User: The target is Cystatin-B-like, from Clarias: MASTTVIMFPGMLSSQKDANAAAQQICDKLKFQAEQQAGRKFGIFTAKFYKTHTMGIGIVFIKVHVGGGQYAHLRIYQKQPGDPNPELKGIQYPKTLDDHIVIF

The starting nanobody, with residues numbered sequentially, is: QVQLQESGGGLVQAGESLRLSCAASGGTISTYYMGWFRQAPGKEREFVASINSDGSYTYAMDFVKGRFTISRDNSKNTLYLQMNSLKPEDTAVYYCAAIDIESLISTGPLDFYWGQGTQVTVSS

Modelled complex:
């Protein structure tokens, strides 16, 4: 229900960007927390795409490949740009490659 | 617990205007991102327009750009949608929605709220 009604809130998120080394570093720091919330361990945890909140809160959404054609979307909070201690605030799992990154 | 109530829908002819309101109760919406969605018969609900908490940033889909204007009045705890140059394809139930921005930085699911909807019918 929530996913049908909230699949698009595009004005709140940036355009989709290819993941970079910084996105992967964030994911690596949060892998354990993501596994705890998903209820399984991930042998593959590769950042693929991300979107940011457009209006100045430190929220990032990252699509992460977790193996077997499956993905996770992570909602991540950074207190400041470059925050060495990003925080995992939510996860959607499992997702597919074609699922859009939306606010959750 | 915030509750949202839309009003201002009705039957109009193509080319006319309507202004929708979404009044909030049970809490203030001054920190909320807000938006309008619509659902035409037989179609999925679709995003129309959104506005940030202080109204300084708005976004609207191309199919309504230049015709619909989203606005808010936080002192009245109300969101608006000014709909000009209405077309028959704008016929739908219109829903307001809100996300509490503070829930984005909290662990767990978002505080996400929907109104009940108001019918807009545009005849040719």

Reply: All structures and binding effects here come from computation, not measurement.

User: Should I expect Y33T with Y57F to leave binding intact, or change it?

Reply: Change it for the worse, by prediction. In the parent, Y33 in CDR1 rests on target M12, while Y57 in CDR2 touches target G11 and M55 and hydrogen-bonds to the G11 backbone. Threonine shortens the reach and phenylalanine lacks the hydroxyl. Either could matter, but the mutant cannot be placed reliably on the target.

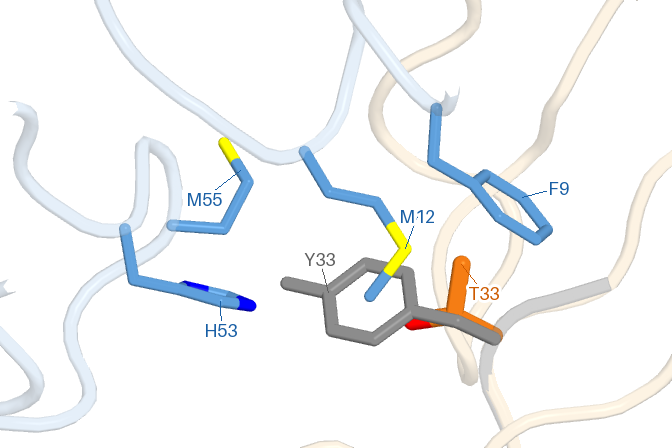
Y33T overlaid on the parent's pose near F9, M12, H53 and M55, with the old side chain gray, the new one orange and target residues blue. Each close-up shows one of several predicted models, with close polar atoms joined by dashes; some don't hold up in repeat predictions, and the text doesn't count them.

User: Tell me if S106N with G108K compromises binding.

Reply: Yes, severely, in the prediction. Both CDR3 residues hydrogen-bond to target R75 through their backbones, and G108 also pairs with the backbone of target K89. The mutant's pose is uncertain. Glycine permits bends that lysine resists, so the loop may lose its shape.

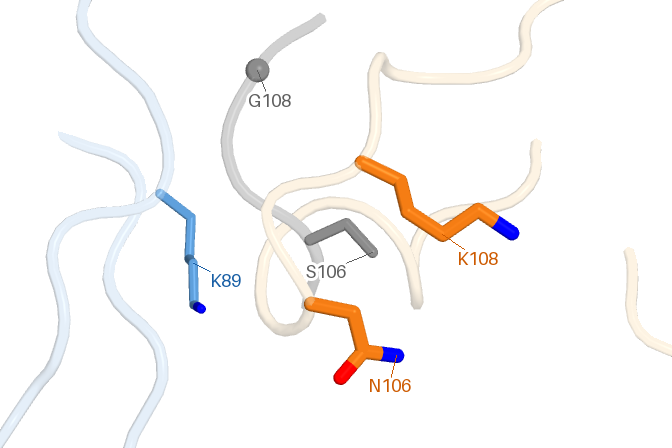
G108K and S106N overlaid on the parent's pose near target K89.

User: Predict the direction in which L110T with F112I shifts affinity.

Reply: Downward; affinity likely drops sharply. In the parent's CDR3, L110 lies against target F104 and F112 against target F9. No dependable pose emerges for the mutant. Threonine may be too small and polar to cover F104, though its effect is not isolated.

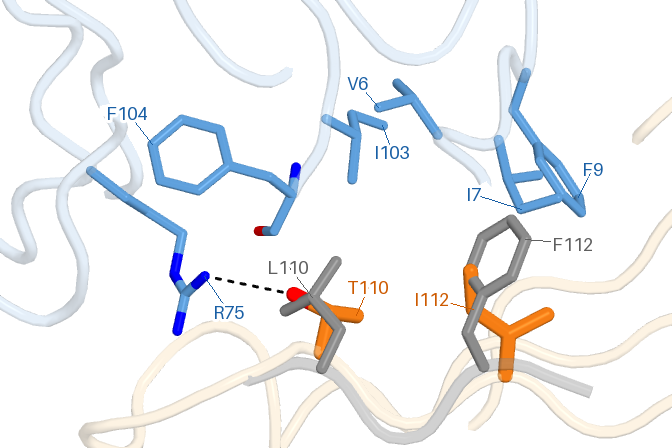
L110T and F112I near target I7, F9, I103 and F104.

User: Explain whether the mutant with G35R, Y57F and L110A gains or loses affinity compared with the parent.

Reply: It is predicted to lose a great deal. G35 in CDR1 only grazes target F9, and arginine may crowd that spot. Y57F removes the hydroxyl near target G11, and alanine offers target F104 little surface. Without a trustworthy pose, these explanations remain guesses.

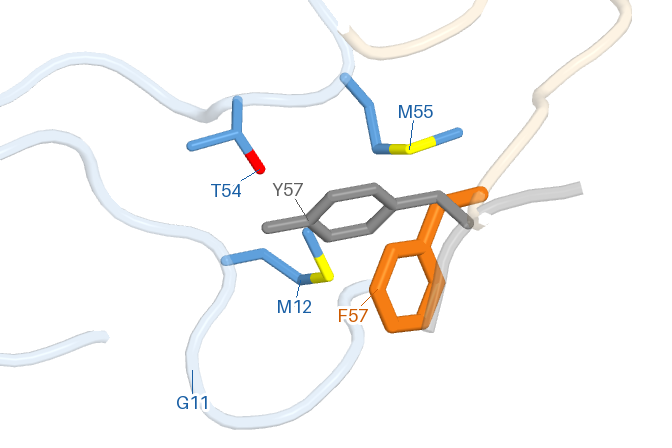
Y57F near target G11, M12, T54 and M55.

User: Should I expect Y33H, L110E and F112W to preserve binding, or change it?

Reply: Change it; predicted binding weakens. The parent's residues meet target M12, F104 and F9, respectively, all nonpolar. Histidine is smaller than tyrosine, glutamate brings charge and tryptophan adds bulk. Any could fit poorly, but the new contacts are unresolved.

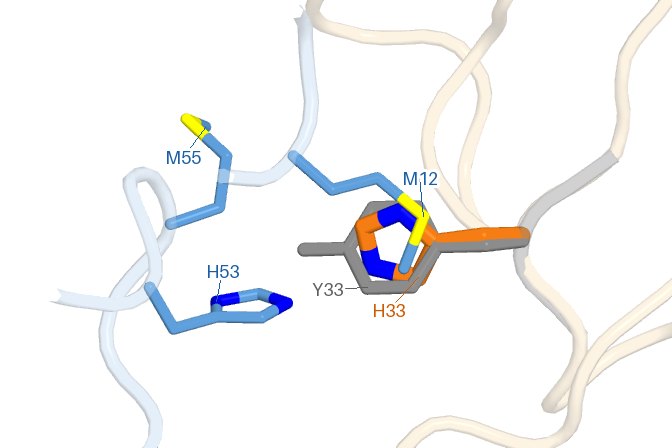
Y33H overlaid on the parent's pose near target M12, H53 and M55.

User: Tell me if I101Q with S106R compromises binding.

Reply: It doesn't; it strengthens predicted binding, and this mutant becomes the parent. I101 in CDR3 only brushed target I57, whereas Q101 hydrogen-bonds to target H53. R106 keeps serine's backbone bond to target R75. The added bond may help, but neither replacement can be credited alone.

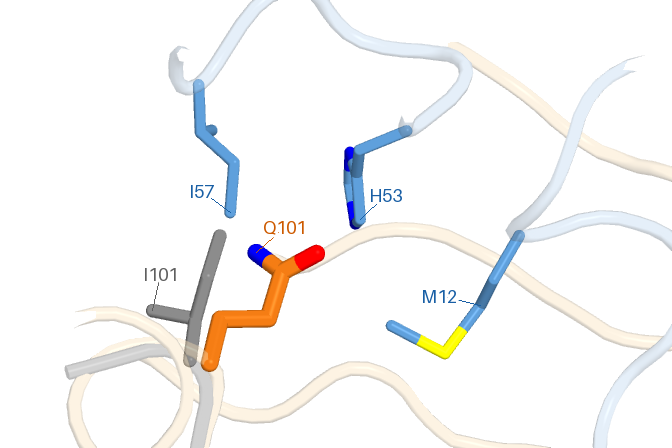
I101Q near target M12, H53 and I57.

User: Predict which way Q101L, L110I and F112N shift affinity.

Reply: Upward; affinity likely rises, and all three carry into the new parent. L101 trades the bond to target H53 for contact with target I57. I110 keeps target F104 but leaves I103, and N112 meets target I7 where phenylalanine met F9.

Elsewhere, nanobody F37 and A97 gain target I7, and Y33 gains target M55, while nanobody Y57 loses its bond to target G11 and Y59 its contact there. Broader burial of I7 may outweigh those losses.

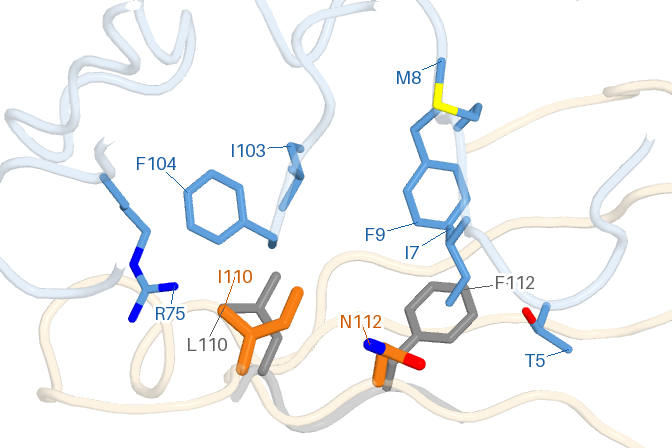
L110I and F112N near target I7, F9, I103 and F104.

User: Explain whether the I99M, R106I mutant gains or loses affinity.

Reply: It loses heavily in the prediction, with no settled pose. I99 in CDR3 touches target I7, F9 and M12 together, and flexible methionine may fill that space less snugly. R106 binds target R75 through its backbone, which a branched isoleucine could distort.

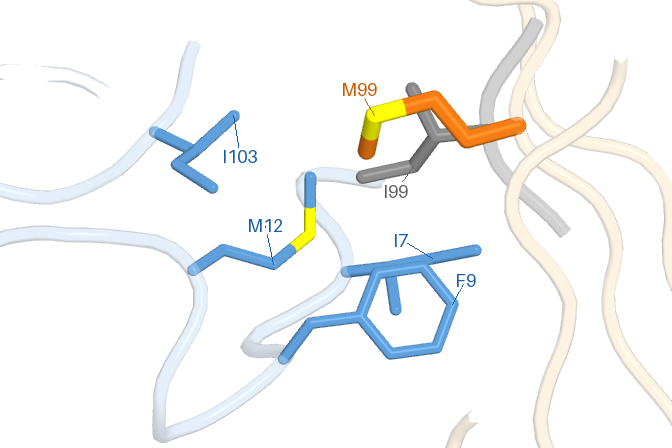
I99M near target I7, F9, M12 and I103.

User: Should I expect M34F with I99W to leave binding intact?

Reply: No, expect a large change for the worse. M34 in CDR1 hardly reaches target F9, but I99 sits among target I7, F9 and M12. Tryptophan may overfill that space, and phenylalanine may disturb the nanobody's core. The mutant's placement is too uncertain to tell.

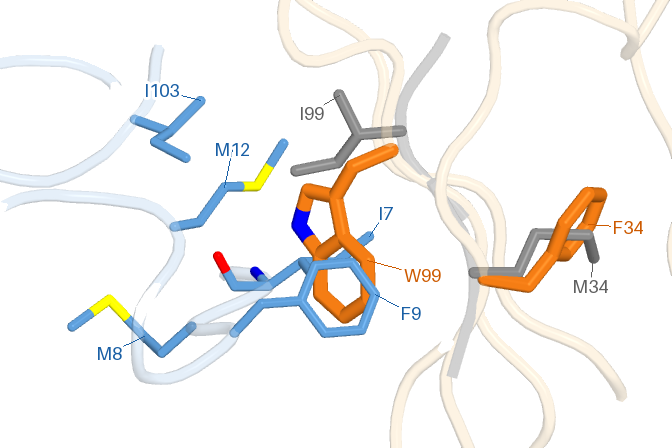
I99W and M34F overlaid on the parent's pose near target I7, F9 and M12.

User: Tell me if Y33D, E102D and I110L compromise binding.

Reply: Yes, predicted binding suffers greatly, and no clear pose remains. E102 in CDR3 has no lasting target contact, and I110L restores a leucine that already suited target F104. Y33D is therefore my main suspect, since it puts charge where a ring covers target F9, M12 and M55.

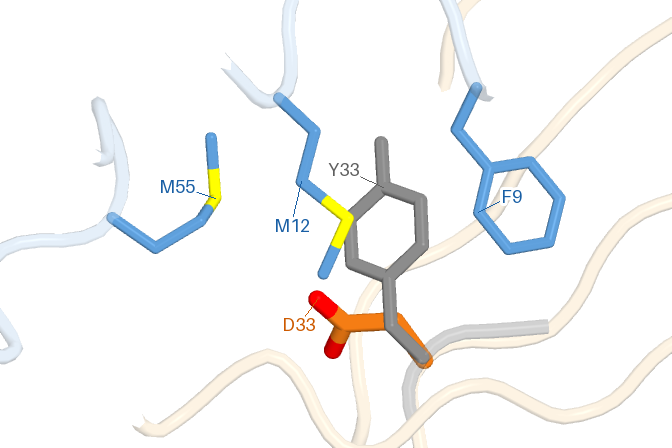
Y33D overlaid on the parent's pose near target F9, M12 and M55.

User: Predict how M34V, I105M and T107Y shift affinity.

Reply: Downward, probably steeply. I105 in CDR3 nestles against target I59 and Y77, and its backbone bonds to target K89. Nanobody M34 only skims target F9, as T107 does target L88 and K89. Reshaping this loop segment may spoil its fit, but no reliable pose confirms that.

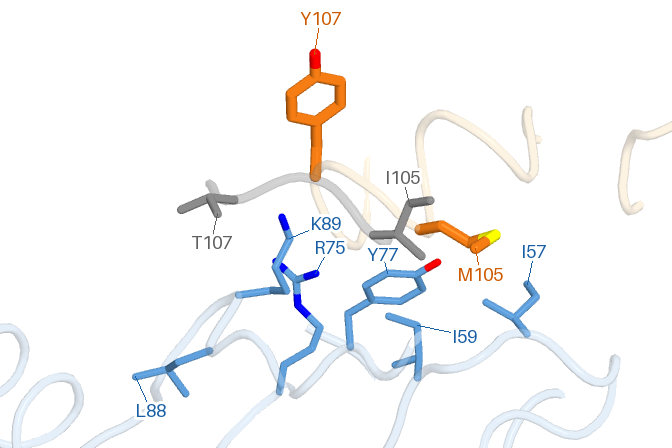
I105M and T107Y near target I59, Y77, L88 and K89.

User: Explain whether the L104Q, Y113F mutant gains or loses affinity.

Reply: It is expected to lose substantially. L104 in CDR3 leans on target I59 and bonds to target R75 through its backbone, while Y113 scarcely meets target I7. The mutant's contacts are uncertain, but a polar amide against I59 seems the likelier cost.

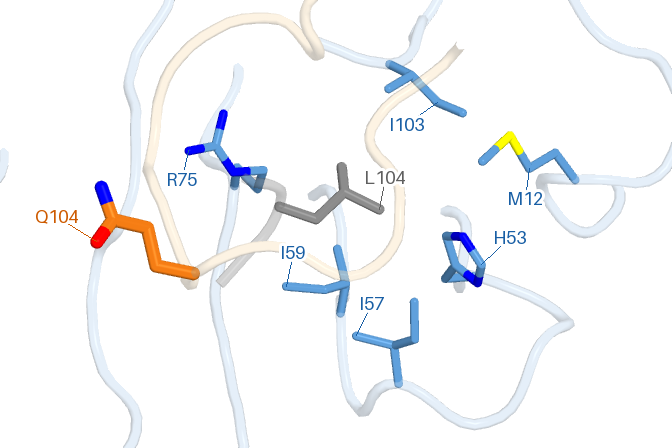
L104Q overlaid on the parent's pose near target I57, I59 and R75.

User: Should I expect S103M with R106L to change binding?

Reply: Yes, much for the worse, by prediction. S103 in CDR3 lightly touches target R75, and the R106 backbone bonds to it. The mutant has no convincing pose. Two hydrophobic side chains may favor another loop shape, though the contacts don't explain the loss.

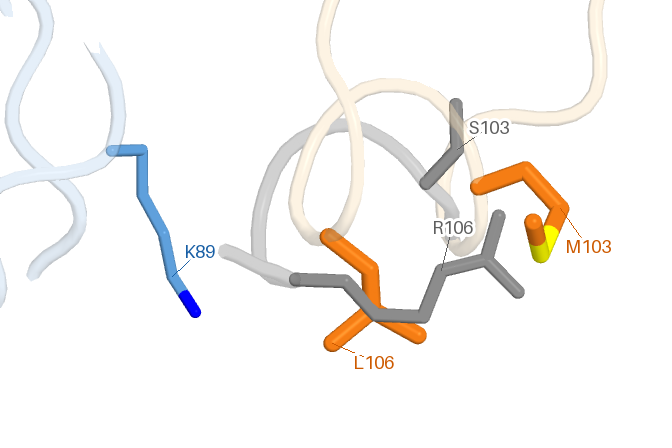
R106L and S103M near target K89.

User: Tell me if Y33D with N112F compromises binding.

Reply: Yes, predicted binding falls markedly. D33 keeps target F9 and M12 and bonds to target H53, but loses M55. F112 meets target V6 and F9 instead of I7. Nanobody F37 and A97 also lose target I7, and F47 loses target F9. New CDR2 contacts with target P10, G11 and M12 apparently cannot offset this thinner hydrophobic coverage.

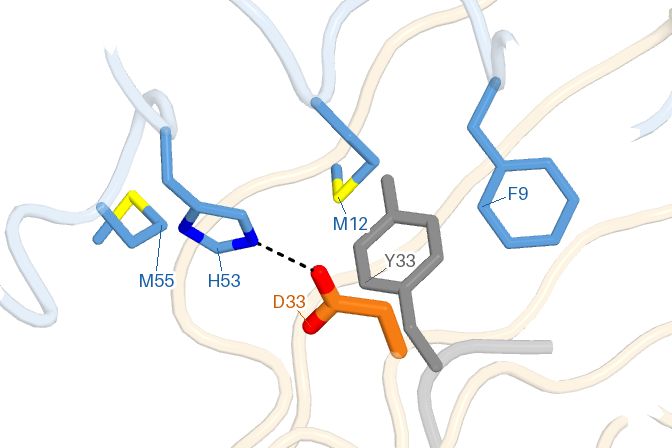
Y33D near target F9, M12, H53 and M55.

User: Predict the direction in which I99N, L101Y and I110V shift affinity.

Reply: Downward; a large drop is likely. Asparagine puts a polar group where I99 meets target I7, F9 and M12. Tyrosine adds bulk where L101 meets target I57, and valine shortens the reach toward target F104. All are plausible costs, with no firm pose to separate them.

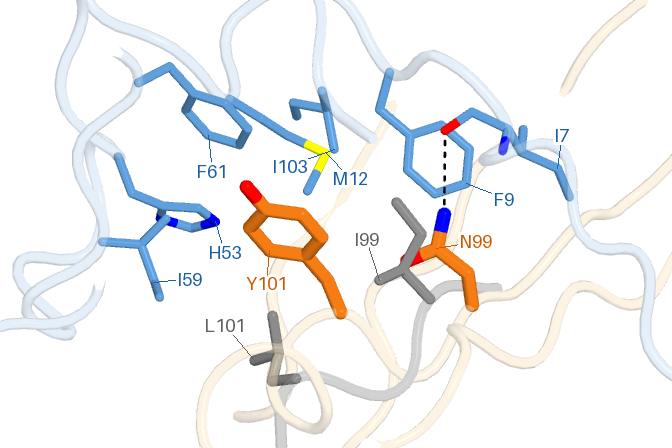
L101Y and I99N near target I7, F9, M12, H53 and I59.

User: Explain whether the S50D, Y57V mutant gains or loses affinity.

Reply: It gains predicted affinity and becomes the parent. In CDR2, D50 keeps serine's contact with target F9 and adds a hydrogen bond to the target's G11 backbone, whose amide suits a carboxylate. V57 gives up tyrosine's contact with target M55. The new bond may drive the gain, though the replacements come together. The ring at 57 is evidently dispensable here.

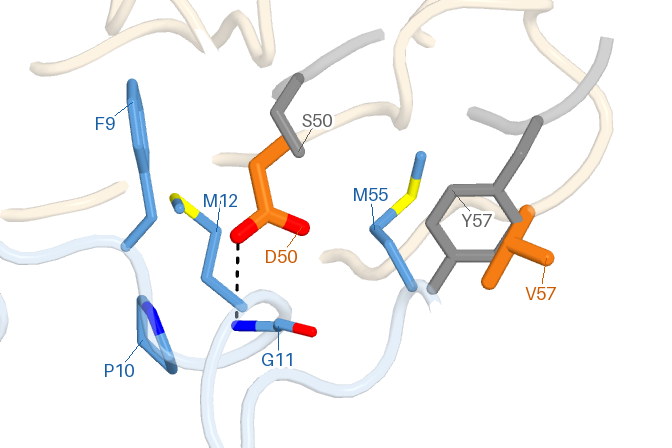
S50D and Y57V near target F9, P10, G11 and M55.

User: Should I expect G35M with L104R to leave binding intact, or change it?

Reply: Change it, with a large predicted loss. L104 lies against target I57 and I59, with its backbone bonded to target R75. Arginine would put positive charge beside both that nonpolar patch and R75. Methionine may also crowd target F9, which G35 just grazes. The mutant's pose stays unresolved.

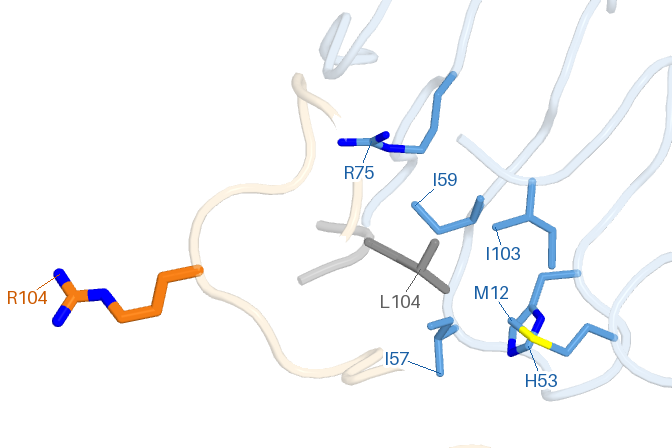
L104R overlaid on the parent's pose near target I57, I59 and R75.

User: Tell me if D50F, S53W and I105E compromise binding.

Reply: Yes, greatly, according to the prediction. F50 keeps target F9 but loses the G11 bond, and CDR2 position 53 makes no lasting contact either way. E105 retains target Y77 and the K89 backbone bond but loses I59. Nanobody L101 and L104 gain target H53, while Y33, F37 and N52 lose target M12, I7 and M55, respectively. The losses presumably dominate.

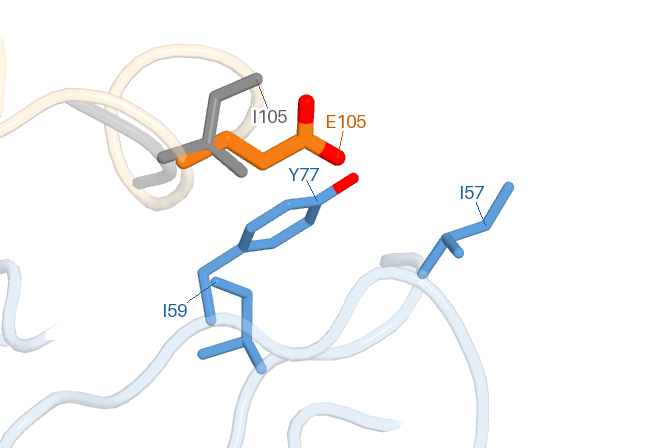
I105E near target I57, I59 and Y77.

User: Which design comes out best overall?

Reply: The one carrying S50D, Y57V, I101L, S106R, L110I and F112N. It is predicted to bind far better than the start, with moderate confidence in its interface: QVQLQESGGGLVQAGESLRLSCAASGGTISTYYMGWFRQAPGKEREFVADINSDGSVTYAMDFVKGRFTISRDNSKNTLYLQMNSLKPEDTAVYYCAAIDLESLIRTGPIDNYWGQGTQVTVSS

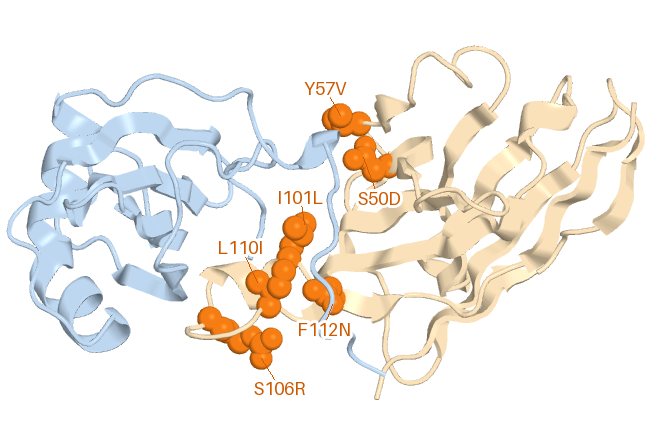
The final complex, with the target pale blue, the nanobody pale orange and side chains that differ from the start as orange spheres.

User: What does this target want from a binder?

Reply: The predictions favor hydrophobic cover for target I7, F9 and M12, supplied by the nanobody's aromatic Y33, compact A97 and branched I99, with framework F37, F47 and W114. They also favor aspartate at nanobody 50, reaching the target's G11 backbone, and asparagine at 112, beside target I7.

Along CDR3, they favor aliphatic L104, I105 and I110 against target I57, I59, Y77 and F104. The backbones of nanobody 104, 105, 106 and glycine 108 hold target R75 and K89.

They disfavor charged or polar replacements at nanobody 33, 99, 104 and 105, added bulk at 35, 99 and 108, and hydrophobic side chains at 106. Every mutant combines replacements, so these single-position preferences remain inferences.